This site posed a mixed chemical problem: a binder had to cover exposed aromatic and aliphatic side chains while also satisfying polar, glycine-containing loops and nearby acidic groups. The target was an FeS cluster biogenesis domain-containing protein from Lacticaseibacillus. Nothing was tested at the bench; all structures and effects on binding were computed.

Target sequence: MELNVSAVAASRLAPMLHADKALILDINDGIGPYSRPSKTSGQAKFNLLILPRTNVPDVYDAHLDSPVGPVLIKSYTSGFFKAETELTVSGDHFAIVPGEPQLDPNVRLKFV

Starting binder: SDEEIERKFRERYEEILEEAKKEEDEELYEKVKKVIDLLKNGKFEEGRKLIHKAIKKFPDNKELIGDLWVLMYEKAAYQEKLEENQ

Folding the sequences together gives this model.
Amino acid sequence: MELNVSAVAASRLAPMLHADKALILDINDGIGPYSRPSKTSGQAKFNLLILPRTNVPDVYDAHLDSPVGPVLIKSYTSGFFKAETELTVSGDHFAIVPGEPQLDPNVRLKFV
Amino acid sequence: SDEEIERKFRERYEEILEEAKKEEDEELYEKVKKVIDLLKNGKFEEGRKLIHKAIKKFPDNKELIGDLWVLMYEKAAYQEKLEENQ
Repeated sequence: MELNVSAVAASRLAPMLHADKALILDINDGIGPYSRPSKTSGQAKFNLLILPRTNVPDVYDAHLDSPVGPVLIKSYTSGFFKAETELTVSGDHFAIVPGEPQLDPNVRLKFV
Repeated sequence: SDEEIERKFRERYEEILEEAKKEEDEELYEKVKKVIDLLKNGKFEEGRKLIHKAIKKFPDNKELIGDLWVLMYEKAAYQEKLEENQ
């Protein structure tokens, strides 16, 4: 299973993924240690998490293949990622475009 | 139209229930059915909690449970649009 990553997004991410870092694309659904409990809404909100590979929680139990290496996900969220879905840059932040449910125009990057 | 949207949700519920039935696991089927009932009634937080429990309980069925999770967000988006028209 693959995730498209635009050239501009890959250029921003690659310098931060050297050494033993892992990249997680996490939905902020209240499940997992980096997801805040929140009211369920019709718009999925995503975080990009960069952390030591040895510190990856067990809940991130699947991955998407990408130009920047494996992107870890919670396996039950895989249905958001269609063939045309892309991680890109919009202004000063990352974005997920296009998709179902509706794209997230402001994906937060966090180092944990 | 609203009627087409409601039909598509019914079709998705039926598809997921049929896939759950093929697993021949009564507890899985009842959990899936319970989640679908919660989604039909707009109880999305209760649905989310049951999906979370199902992910832990049924590790071999994550794709099926993931379909419920995506469906929850789609239904919630639809419900939010209906409420905005009030």

This 86-residue minibinder met the target through its third and fourth helices. Each mutant was made from, and compared with, the best design so far, called the parent.

## Mutant 1

Changing binder lysine 62 to histidine, glycine 66 to lysine and valine 70 to lysine greatly reduced predicted binding. No reliable complex emerged. Histidine probably could not sustain Lys62's salt bridge to target Asp61, and position 70 now offered a charge where valine had covered target Gly79 and Phe80.

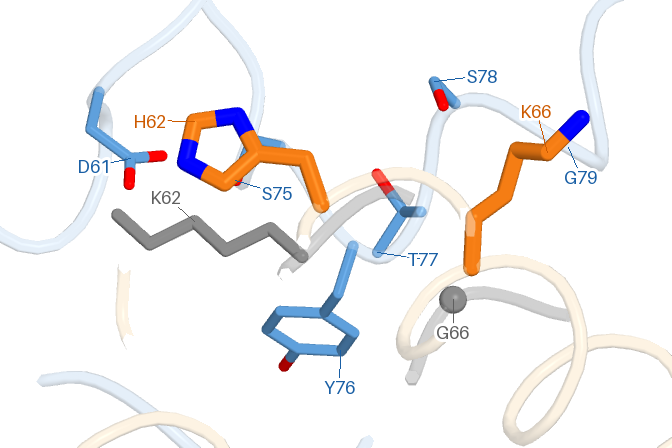
Lysine 62 to histidine and glycine 66 to lysine, overlaid on the parent's pose near target Asp61 and Tyr76 (old side chains gray, new orange, target blue). These views use one predicted model apiece and draw its polar contacts as dashes; the description keeps to bonds found in a majority of the models.

## Mutant 2

Valine 70 to proline, glutamate 74 to lysine and alanine 77 to serine, all in helix 4, improved predicted binding. Pro70 kept the contact with target Phe80, while Ser77 only grazed target Gly42. Glu74 had sat near target Glu100, so lysine plausibly relieved repulsion, though no single change could be credited. This became the parent.

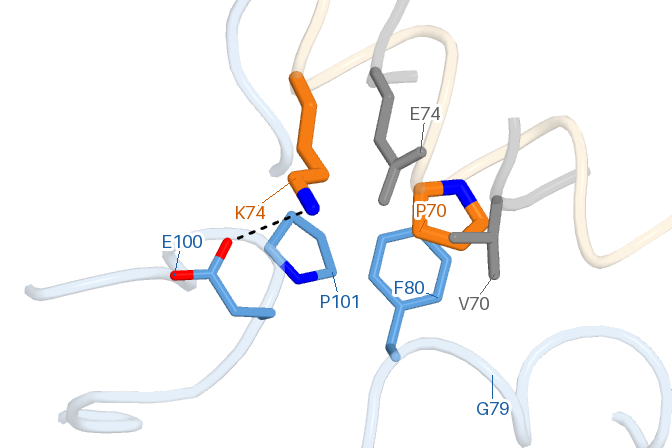
Valine 70 to proline and glutamate 74 to lysine, near target Phe80 and Glu100.

## Mutant 3

Phenylalanine 44 to histidine, in helix 3, was predicted to be strongly deleterious. Neither ring did more than brush the target, yet the binder shifted, losing Lys62's salt bridge and His52's packing on target Ile31. Phenylalanine may have supported the binder's own fold.

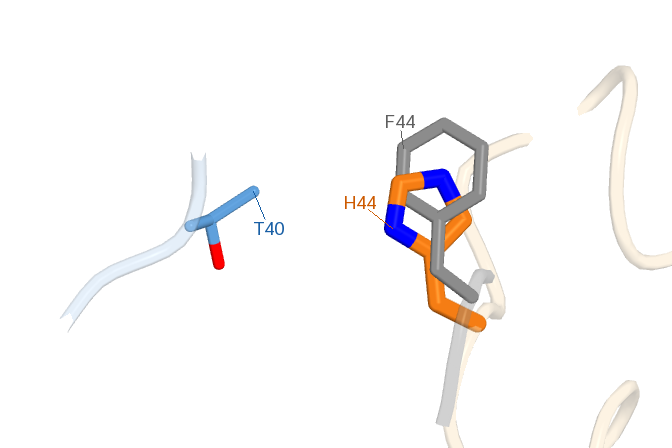
Phenylalanine 44 to histidine near target Thr40, with the parent overlaid on the new pose.

## Mutant 4

With glutamate 63 to serine, glycine 66 to leucine and proline 70 to methionine, predicted binding was sharply reduced. The binder could not be placed reliably. Gly66 had lain near target Tyr76 and Pro70 against target Phe80, so larger side chains may have crowded this part of helix 4.

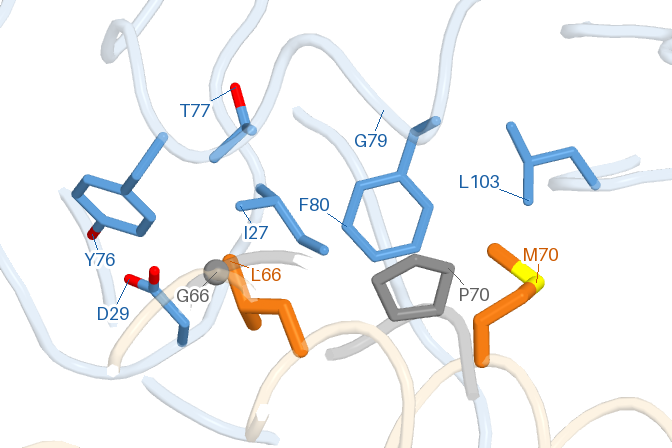
Proline 70 to methionine and glycine 66 to leucine, near target Tyr76 and Phe80.

## Mutant 5

Histidine 52 to threonine, lysine 74 to tyrosine and lysine 75 to histidine left predicted binding essentially unchanged. In helix 3, Thr52 still touched target Ile31 and added a hydrogen bond to target Asp29's backbone. Tyr74 made only glancing contact, position 75 stayed uninvolved, and binder Tyr73 lost target Ile27. The parent was kept.

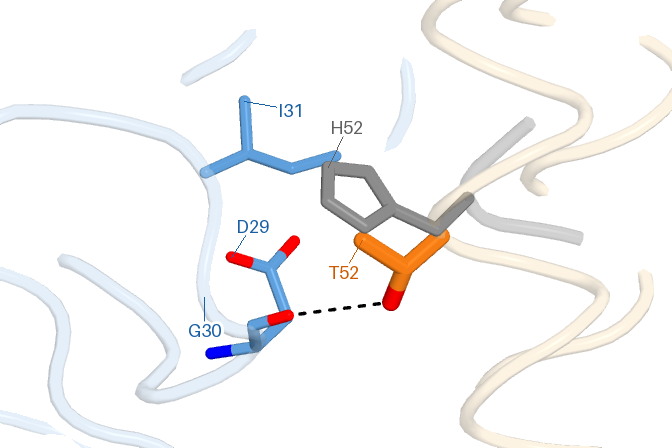
Histidine 52 to threonine, beside target Asp29 and Ile31.

## Mutant 6

Isoleucine 55 to leucine, glutamate 63 to leucine and tyrosine 73 to histidine were together predicted to be highly deleterious. No dependable pose remained. Binder Tyr73 had spanned target Ile27, Gln43, Ala44 and Phe80, which a smaller, more polar ring probably covered poorly. Ile55's fit against target Tyr76 may also have suffered.

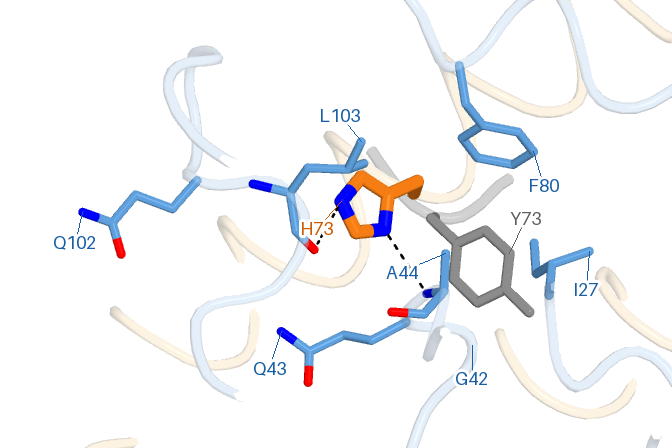
Tyrosine 73 to histidine, among target Ile27, Gln43, Ala44 and Phe80.

## Mutant 7

Changing glutamate 45 to leucine, methionine 72 to glutamate and alanine 76 to histidine reduced predicted binding severely. The docking became uncertain. All three original residues had only skimmed the target loop from Ser38 to Gly42, so their contacts did not explain the loss.

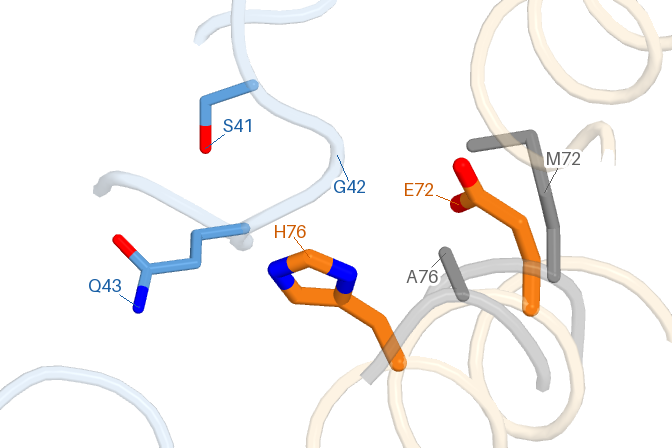
Alanine 76 to histidine and methionine 72 to glutamate, near target Ser41 and Gly42.

## Mutant 8

Phenylalanine 44 to tyrosine, glutamate 45 to arginine and arginine 48 to histidine were predicted to be very deleterious. No convincing complex formed. These helix 3 positions had made only light contact around target Asp29 and Pro37 to Ser41, leaving the cause unclear.

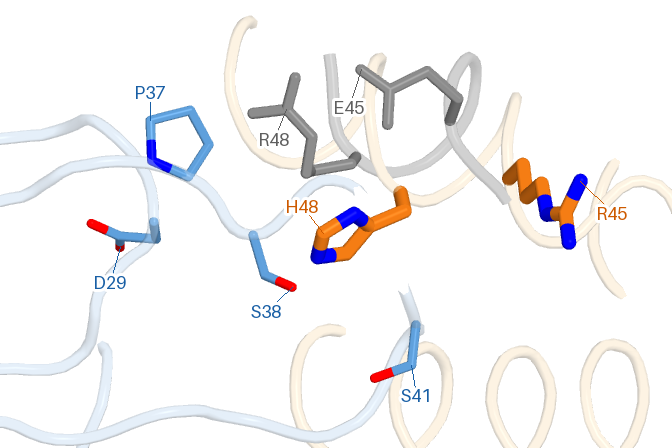
Arginine 48 to histidine and glutamate 45 to arginine, near target Asp29 and Ser38.

## Mutant 9

Reverting proline 70 to valine greatly reduced predicted binding. Proline had rested on target Phe80; with valine, no trustworthy pose was found. Valine had packed there in the starting design, so the preference apparently depended on Lys74 and Ser77. Proline might have bent helix 4 to suit them.

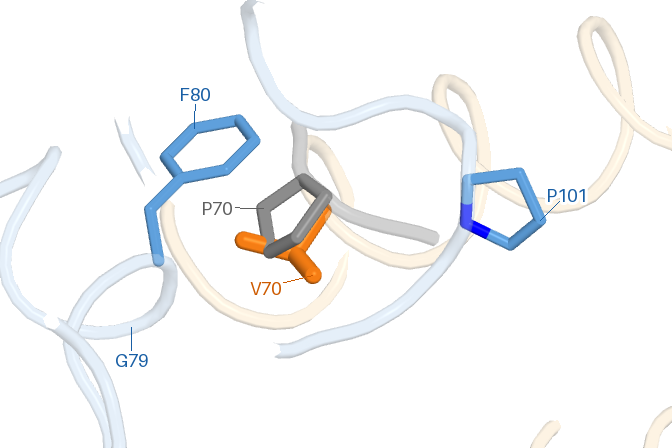
Proline 70 to valine, beside target Gly79 and Phe80.

## Mutant 10

For phenylalanine 44 to tyrosine, lysine 62 to glutamate and glutamate 63 to proline, predicted binding was much reduced. The binding mode was no longer well defined. Glu62 would have faced target Asp61 with a like charge instead of a salt bridge, and Pro63 could have distorted helix 4.

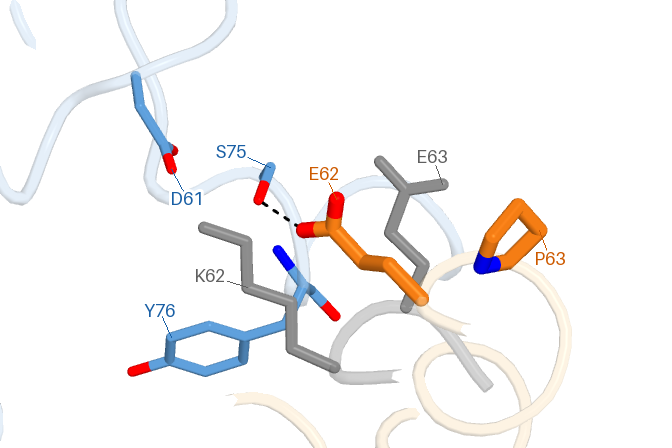
Lysine 62 to glutamate and glutamate 63 to proline, near target Asp61 and Ser75.

## Mutant 11

Lysine 56 to leucine was predicted to be beneficial. This helix 3 lysine had made no lasting contact, whereas leucine packed against target Ile31, probably shielding more of that hydrophobic side chain from water. Binder Pro70 also gained target Gly79, although Tyr73 lost target Ile27. This became the parent.

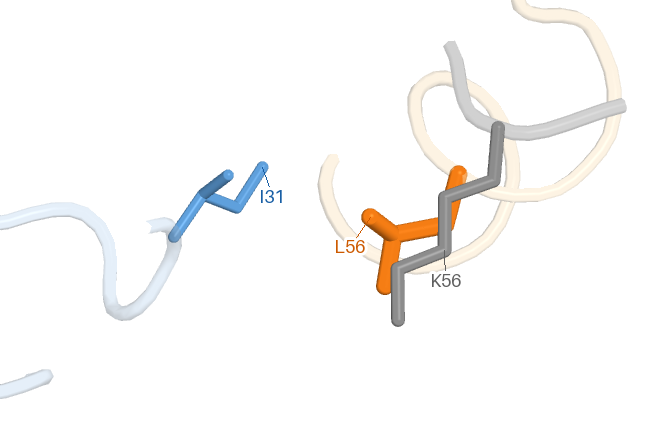
Lysine 56 to leucine, beside target Ile31.

## Mutant 12

Histidine 52 to threonine, glutamate 63 to leucine and tryptophan 69 to leucine sharply reduced predicted binding. No credible pose survived. Trp69, in helix 4, had covered target Asp29, Tyr76 and Phe80, while Glu63 had lain against target Ser75. Threonine 52 had been tolerated earlier, casting suspicion on the leucines.

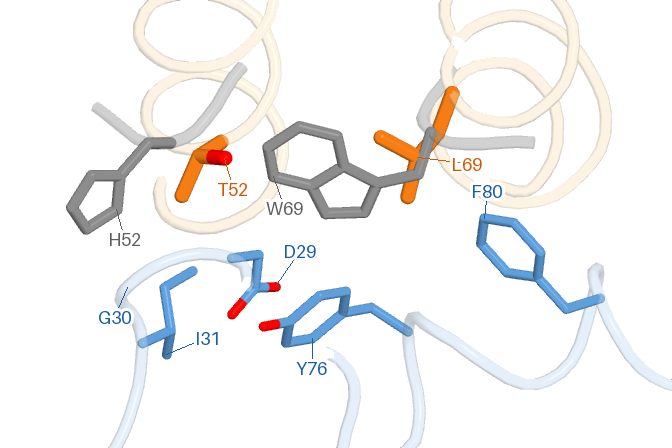
Tryptophan 69 to leucine and histidine 52 to threonine, near target Ile31, Tyr76 and Phe80.

## Mutant 13

Histidine 52 to threonine, proline 59 to lysine and tryptophan 69 to leucine greatly improved predicted binding, giving a new parent. Leu69 retained target Tyr76 and Phe80 but released Asp29, which Thr52 now touched alongside Ile31. Binder Arg48 gained hydrogen bonds to target Thr40 and Asp29's backbone, perhaps because the smaller side chains made room.

Lys59, in a loop, had no stable target contact. The contrast with mutant 12 suggested that Leu63 had been harmful, that Lys59 helped indirectly, or both.

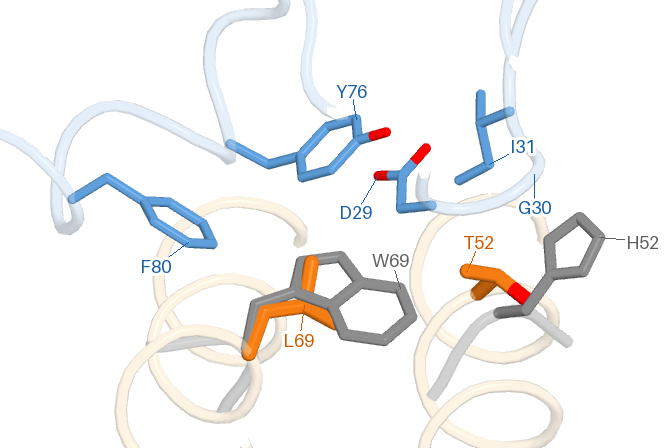
Tryptophan 69 to leucine and histidine 52 to threonine, near target Asp29, Tyr76 and Phe80.

## Mutant 14

Isoleucine 55 to tyrosine, glutamate 63 to asparagine and alanine 76 to histidine were predicted to be strongly deleterious. Tyr55 hydrogen-bonded to target Ser75's backbone but abandoned target Ile31, and Asn63 lost touch. His76 pressed on target Thr40 to Gly42, while binder Glu45 lost target Thr40. The added bulk probably displaced better interactions.

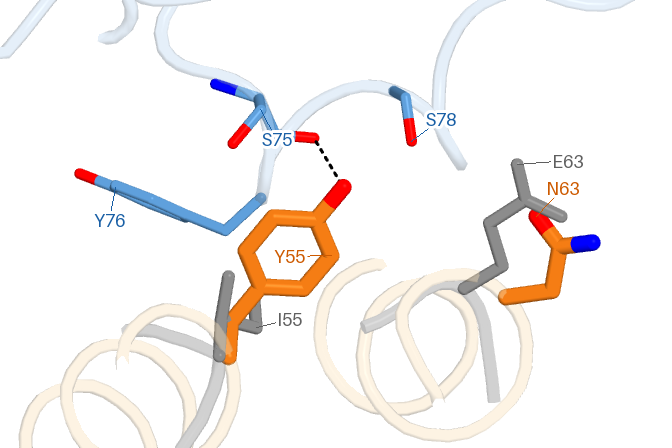
Isoleucine 55 to tyrosine and glutamate 63 to asparagine near target Ser75 and Tyr76, with the parent overlaid on the new pose.

## Mutant 15

Changing phenylalanine 44 to tyrosine, arginine 48 to tyrosine and lysine 62 to asparagine left predicted binding far reduced. Tyr48 lay against target Asp29 without arginine's hydrogen bonds, and Tyr44 made no persistent contact. Short, neutral Asn62 lost the salt bridge to target Asp61 and the hydrogen bond to target Ser75. Polar anchoring thus appeared weaker on both helices.

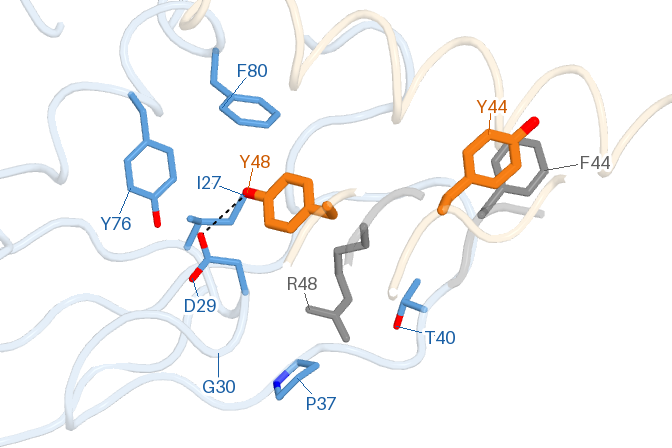
Arginine 48 to tyrosine and phenylalanine 44 to tyrosine, near target Asp29 and Thr40.

## Mutant 16

Glutamate 63 to lysine was predicted to be neutral, and the parent stayed. Both residues merely brushed target Ser75 and Tyr76, with lysine also reaching Ser78 and Gly79. Binder Ser77 lost target Pro101. This peripheral position apparently accepted a long side chain of either charge.

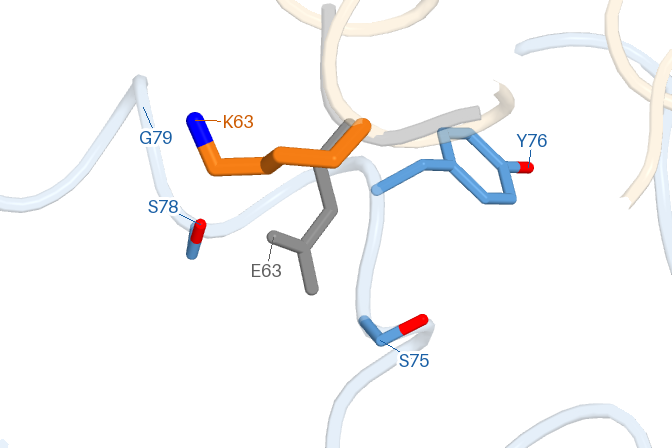
Glutamate 63 to lysine, near target Ser75, Tyr76 and Ser78.

## Mutant 17

Arginine 48 to valine, threonine 52 to glutamate and alanine 76 to serine reduced predicted binding drastically. The complex could not be modelled with confidence. Valine could not reproduce Arg48's hydrogen bonds, and Glu52 would have put a negative charge beside target Asp29, where threonine had packed.

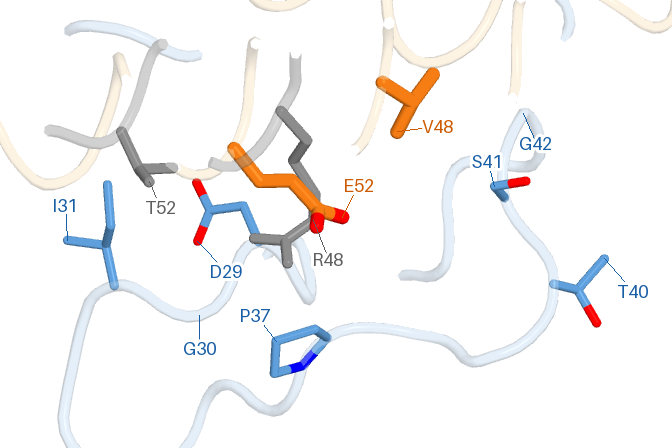
Arginine 48 to valine and threonine 52 to glutamate, near target Asp29, Ile31 and Thr40.

## What the target wanted

Mutant 13 was the best design, with a confidently modelled interface and predicted binding greatly improved over the start. It carried Thr52, Leu56, Lys59, Leu69, Pro70, Lys74 and Ser77.

Final binder: SDEEIERKFRERYEEILEEAKKEEDEELYEKVKKVIDLLKNGKFEEGRKLITKAILKFKDNKELIGDLLPLMYKKASYQEKLEENQ

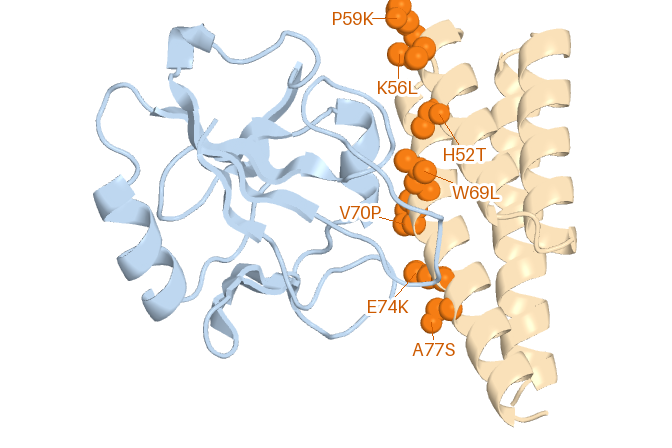
The final complex, with the target pale blue, the binder pale orange and side chains differing from the start as orange spheres.

The predictions favored hydrophobic cover: binder Ile55 and Leu56 on target Ile31, Leu69 on target Tyr76 and Phe80, and Pro70 and the broad Tyr73 ring on target Phe80. Small Thr52 fitted beside target Asp29.

Around these, the preferred design used polar anchors. Binder Lys62 paired with target Asp61, Arg48 hydrogen-bonded to target Asp29 and Thr40, Glu45 to target Thr40, and Glu80 to target Gly42's backbone.

The predictions argued against replacing binder Phe44 or Pro70 in this setting. Less certainly, since these changes came in groups, they disfavored bulk at binder positions 66 and 76, leucine at 63, shortening Arg48 or Lys62, and acidic side chains facing target Asp29, Asp61 or Glu100.